Researcher: The target is a thermonuclease family protein: MSSTAPSNSENDLYTYKAKITSVYDGDTVTANVDLGFKTWAHGEKIRLYRINTPEVRGVERPQGLISRDWLREKLMDKEVLIRTVRDKKGKYGRYLAEIFLDGVNINEQLVEEGLAEYKEY

The starting minibinder is: QRLTALERDVAAAIAQFRSGASLSPKFVRHMRRYYRRMLEEGEPGVSPEILREAIAEAEEALRRLQ

Computed backbone of the complex, before any changes:
């Protein structure tokens, strides 16, 4: 997967405009996704591809809240571009995606800030 | 005096700073910034005293982590 921002042409088959409507934790959000032709997929769960953030429950909660609230401040109610890893849900019914805000790859920004780690597959 | 839910989260962070839990310096700096912002803005539901304690413990933890 390229780390660069997608083009504004929106010619990528896996790239969509979306509006972030909620942030559950530092690596899971909900968005309304613009599929084109005046068609929207509302309330889609998006898992941020290739990264993990601390859990918002249990012993990691103080750290998890920091990553979550950082992401909320960045993305809540923002229009973004999402680049999905193929158009299918993972085993938990969430799409895997990279999120771009104003040309910045947010998945990578979280890691650069020390708020997330790359996930090994 | 009973702690609010937010104060309990801050207290848990204080305990982690004191225990030497495996926290990266970058993460501790973010946590310190988060608590400083709450203190400056006067976040409802959390006392300035526990926020000052969290900031001080984060600073001490950063000294240990270099």
């Amino acid at each position: 997967m390229s780390s660069t921002a997608p083009s504004n042409s929106e010619n990528d088959l896996y790239t969509y405009k979306a509006k972030i409507t909620s942030v559950y934790d530092g690596d899971t959000v909900t968005a309304n996704v613009d599929l084109g032709f005046k068609t929207w997929a509302h309330g889609e769960k998006i898992r941020l591809y290739r990264i993990n953030t601390p859990e918002v429950r249990g012993v990691e909660r103080p750290q998890g809240l920091i990553s979550r609230d950082w992401l909320r401040e960045k993305l809540m109610d923002k229009e973004v571009l999402i680049r999905t890893v193929r158009d299918k849900k993972g085993k938990y019914g969430r799409y895997l995606a990279e999120i771009f805000l104003d040309g910045v790859n947010i998945n990578e920004q979280l890691v650069e800030e020390g708020l997330a780690e790359y996930k090994e597959y | 005096q009973r702690l609010t839910a937010l104060e309990r989260d801050v207290a848990a962070a204080i305990a982690q700073f004191r225990s030497g839990a495996s926290l990266s310096p970058k993460f501790v700096r973010h946590m310190r910034r988060y608590y400083r912002r709450m203190l400056e803005e006067g976040e409802p539901g959390v006392s300035p005293e526990i926020l000052r304690e969290a900031i001080a413990e984060a600073e001490e933890a950063l000294r240990r982590l270099q």

Modeller: Every structure and binding outcome here is a computed prediction, with no laboratory measurement behind it.

Researcher: What does S24L, in a binder loop, do?

Modeller: It scores far below the starting design, our reference. Binder S24 only grazes target G114, yet with leucine the binder cannot be placed reliably. So faint a contact hardly explains this, though there may be little room for a larger side chain.

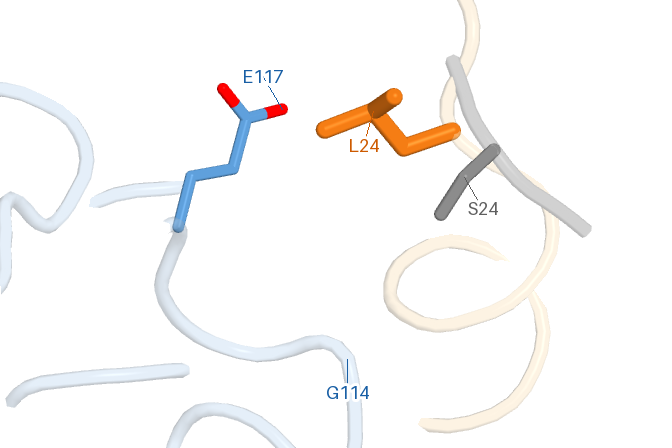
S24L near target G114 and E117, with the old side chain gray, the new one orange and target residues blue. These views use one predicted model apiece and draw its polar contacts as dashes; the discussion ignores those that don't recur across predictions.

Researcher: And F27H, in the binder's second helix?

Modeller: The modelled interaction gets much weaker. Binder F27 nestles against target P54, Q63, I66 and L115, whereas the mutant has no dependable binding geometry. Histidine's polar ring probably suits this largely hydrophobic patch poorly.

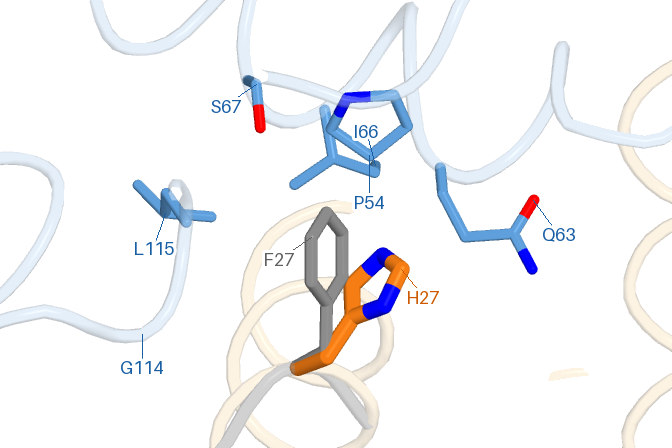
F27H amid target P54, Q63, I66 and L115.

Researcher: How does M31I fare, a turn further along?

Modeller: It is predicted to be very harmful. Binder M31 lies against target P62, Q63 and I66, and no convincing complex forms with isoleucine. Both are hydrophobic, so shape may matter: methionine is slender and flexible, while isoleucine branches beside the backbone.

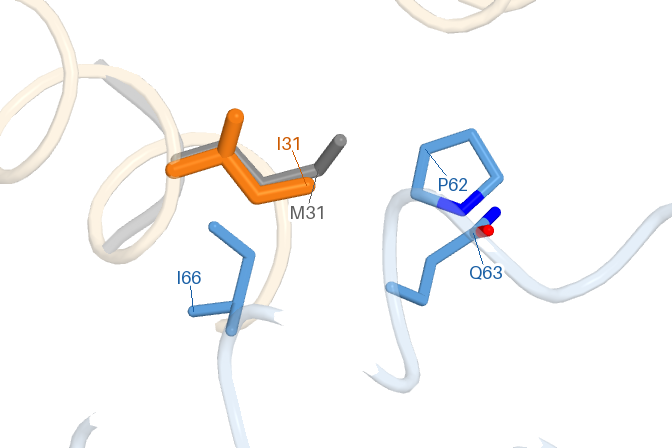
M31I beside target P62, Q63 and I66.

Researcher: What about H30F, on the same helix?

Modeller: This mutant scores far below the reference. Binder H30 rests on target E113 and L115, hydrogen bonding to the backbone and side chain of E113. Phenylalanine offers a ring that cannot make those bonds, which may be why the binder's placement becomes uncertain.

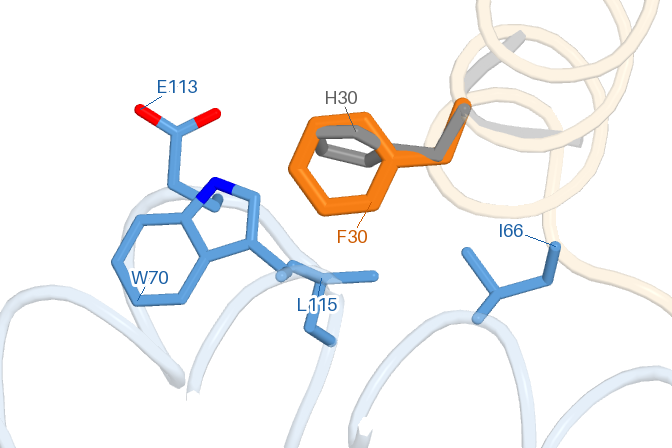
H30F with target I66, W70, E113 and L115.

Researcher: And Y34L, further along that helix?

Modeller: The replacement is predicted to be strongly harmful. Binder Y34 leans on target I66 and D69 and hydrogen bonds to D69. Leucine yields no trustworthy arrangement. It removes ring and hydroxyl together, so either loss could be responsible.

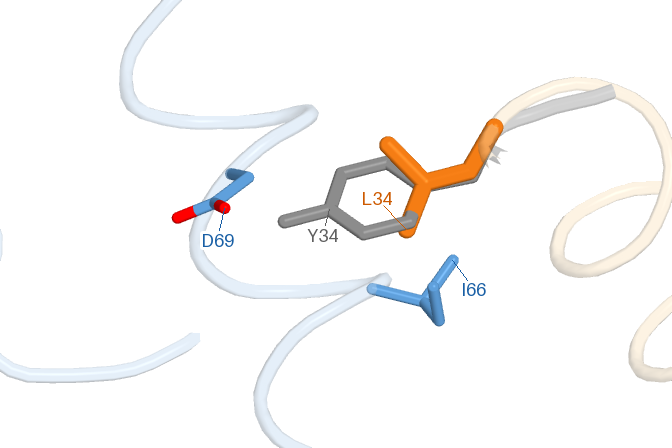
Y34L beside target I66 and D69.

Researcher: What happens with D9A, in the binder's first helix?

Modeller: The modelled interaction weakens sharply. Binder D9 touches target R61 and L65, forming a salt bridge with the arginine. With alanine the docking is unresolved, suggesting that the charge pair helps anchor this helix.

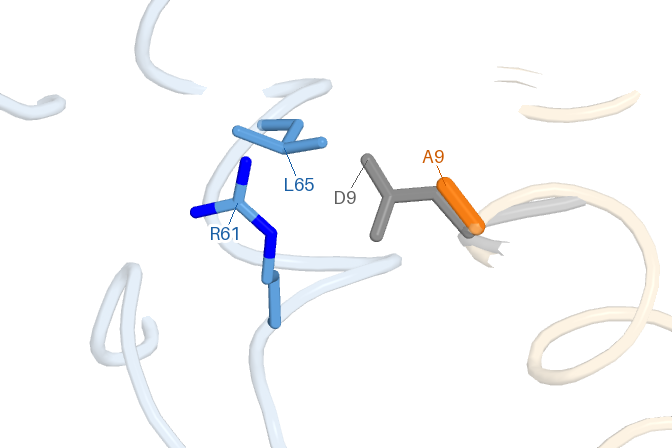
D9A near target R61 and L65.

Researcher: And Q16K, also in the first helix?

Modeller: It scores far below the reference. Binder Q16 hydrogen bonds to target Q63 and the backbone of V59, while the mutant finds no clear placement. An amide both donates and accepts hydrogen bonds, and the longer, positively charged lysine, which only donates, probably cannot stand in.

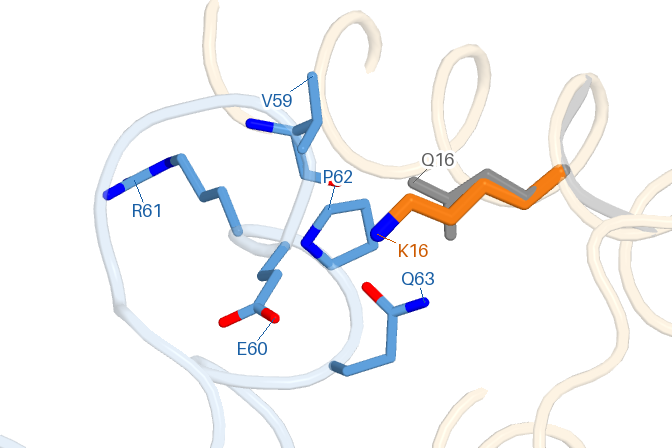
Q16K alongside target V59, R61, P62 and Q63.

Researcher: What does P25I do, at the start of the binder's second helix?

Modeller: The modelled interaction gets much stronger, and this mutant becomes the reference. Neither proline nor isoleucine makes a persistent contact with the target, so contacts do not explain the gain. Removing proline's backbone constraint might let the helix and preceding loop settle more favorably.

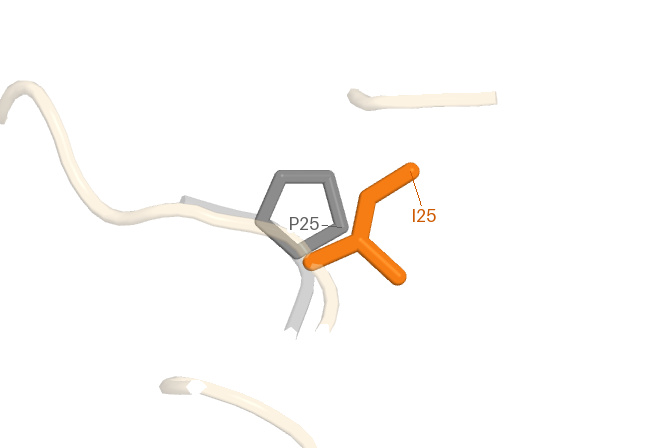
P25I, with no target residue close enough to be drawn.

Researcher: With P25I carried forward, how does Y34L fare?

Modeller: It scores far below the new reference. Binder Y34 still meets target I66 and hydrogen bonds to D69, and leucine again leaves the complex uncertain. P25I apparently does not make the tyrosine dispensable.

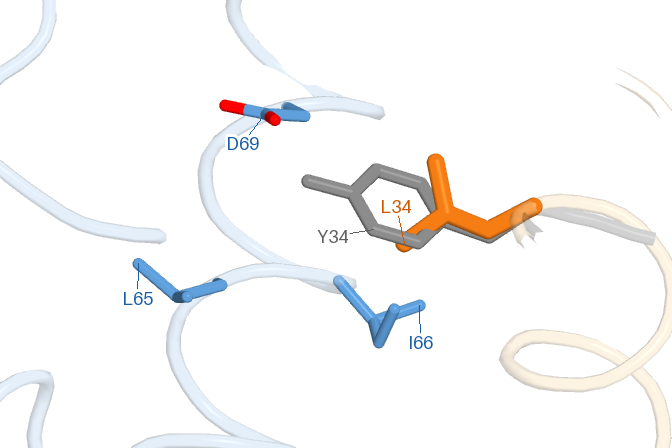
Y34L with target L65, I66 and D69.

Researcher: And Y34H at that position?

Modeller: It is predicted to be harmful. Histidine stays against target I66 and D69 but loses the hydrogen bond. Binder Q16 gains contact with target P62, and binder H30 with target I66, without making up the difference. A ring seems to preserve the packing, while the bond may need tyrosine's reach.

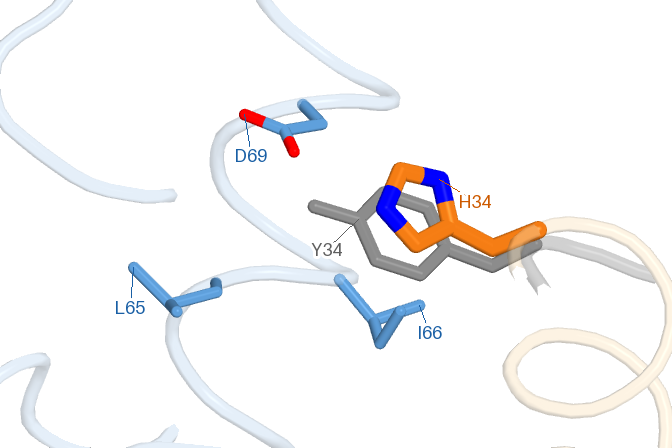
Y34H beside target L65, I66 and D69.

Researcher: What about F27Y in the binder?

Modeller: The modelled interaction becomes far weaker. Phenylalanine's fit against target P54, Q63, I66 and L115 gives way to an ill-defined complex. Tyrosine adds only a hydroxyl, which may crowd the site or be buried without a partner.

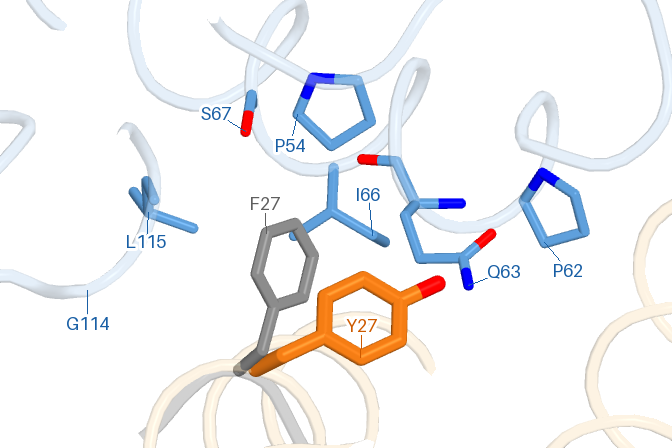
F27Y among target P54, Q63, I66 and L115.

Researcher: And S24N, back in the binder loop?

Modeller: That replacement is predicted to be very harmful. Asparagine brushes target G114 just as serine does, but binder A13 loses contact with target P62, and binder L23 with target Q63. The larger residue may disturb the loop and loosen the fit elsewhere.

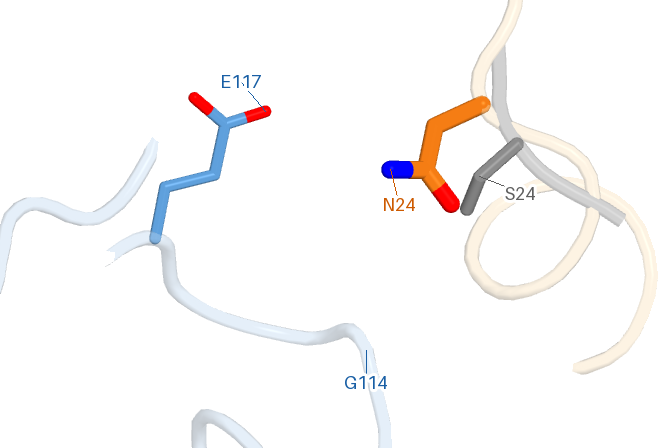
S24N near target G114 and E117.

Researcher: How does F27M in the binder compare?

Modeller: It scores above the reference and takes its place, keeping P25I. Methionine gives up target P54 but retains Q63, I66 and L115, while binder H30 now reaches target I66. A flexible nonpolar chain may fit more comfortably than a rigid ring. The added H30 contact also appears with Y34H, so it alone does not ensure a gain.

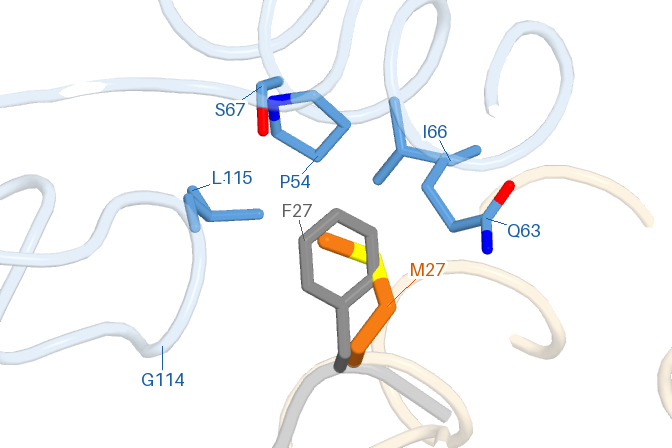
F27M amid target P54, Q63, I66 and L115.

Researcher: From there, what does M27W do?

Modeller: It greatly weakens the modelled interaction. Where methionine fits against target Q63, I66 and L115, tryptophan gives no credible docking. Its double ring is probably too bulky.

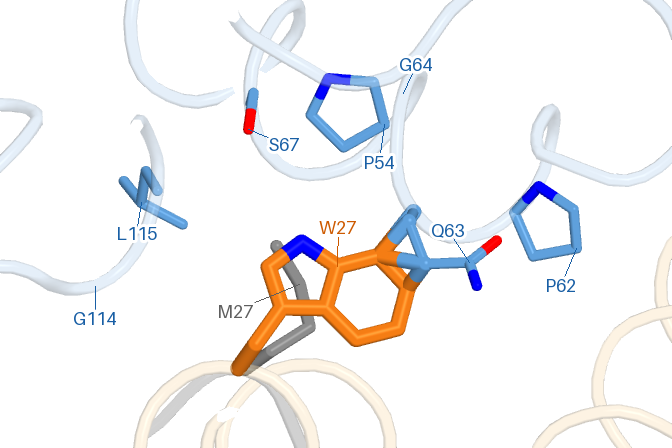
M27W with target P54, P62, Q63 and L115.

Researcher: And Y34D, in the binder's second helix?

Modeller: This mutant scores far below the reference. Aspartate keeps contact with target I66 but loses D69, and the binder shifts. Binder H30 loses its packing and side-chain hydrogen bond with target E113, and the salt bridge from binder R37 to target E73 breaks. Repulsion between the new carboxylate and target D69 is a plausible cause.

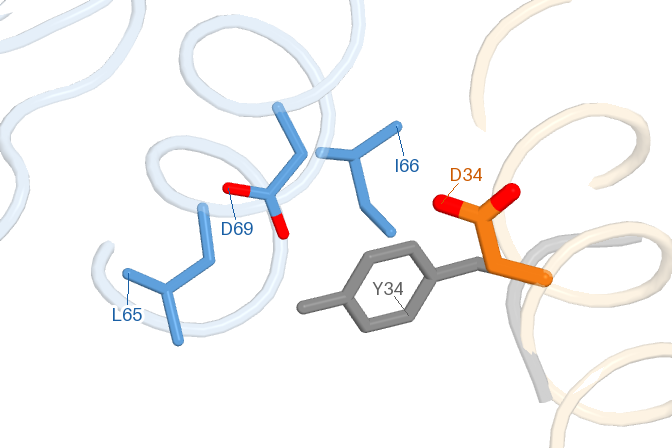
Y34D near target L65, I66 and D69.

Researcher: What about L23I, in the binder loop?

Modeller: It is predicted to be harmless, scoring about level with the reference, which keeps L23. Either side chain rests against target Q63, so this contact seems tolerant of a change in branching.

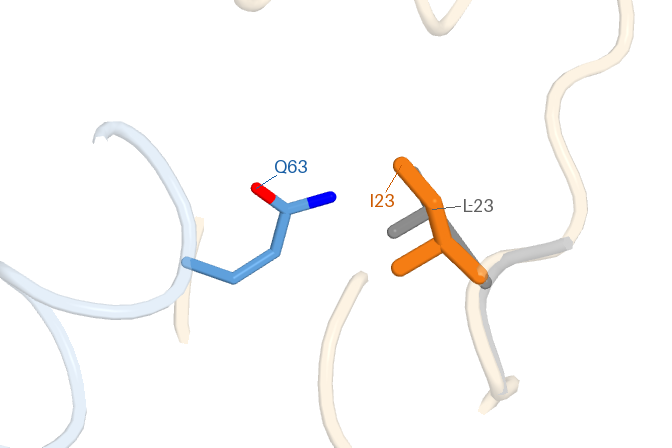
L23I beside target Q63.

Researcher: Which design comes out best overall?

Modeller: The one carrying P25I and F27M, which scores far above the start and has a confidently predicted interface. Its sequence is: QRLTALERDVAAAIAQFRSGASLSIKMVRHMRRYYRRMLEEGEPGVSPEILREAIAEAEEALRRLQ

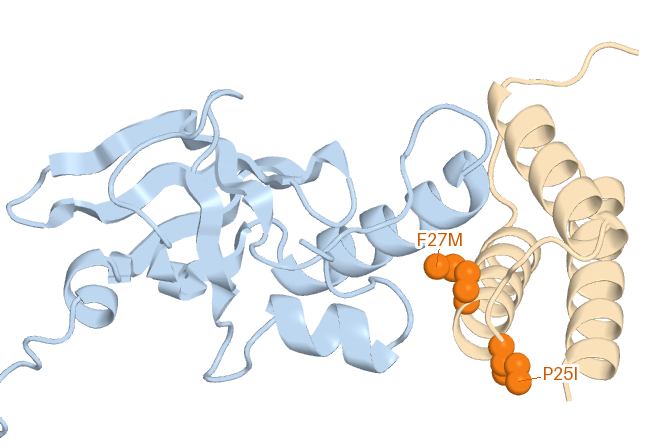
The whole final complex, with the target pale blue, the binder pale orange and the P25I and F27M side chains as orange spheres.

Researcher: So what does this target want from a binder?

Modeller: The predictions favor flexible, nonpolar side chains at the center, with binder M27 and M31 together covering target P62, Q63, I66 and L115. Around them they favor matched polar partners: binder D9 for target R61, binder Q16 for target V59 and Q63, binder H30 for target E113, and binder Y34 for target D69. Binder A13, K26 and R37 also contact the target, but no mutant tests them directly.

In and beside the binder loop, the predictions prefer a small serine at 24 and isoleucine over proline at 25, and accept leucine or isoleucine at 23. They argue against polar or oversized rings at 27, branching near the backbone at 31, a negative charge at 34, and replacements that sacrifice the salt bridge at 9 or the hydrogen bonds at 16, 30 and 34.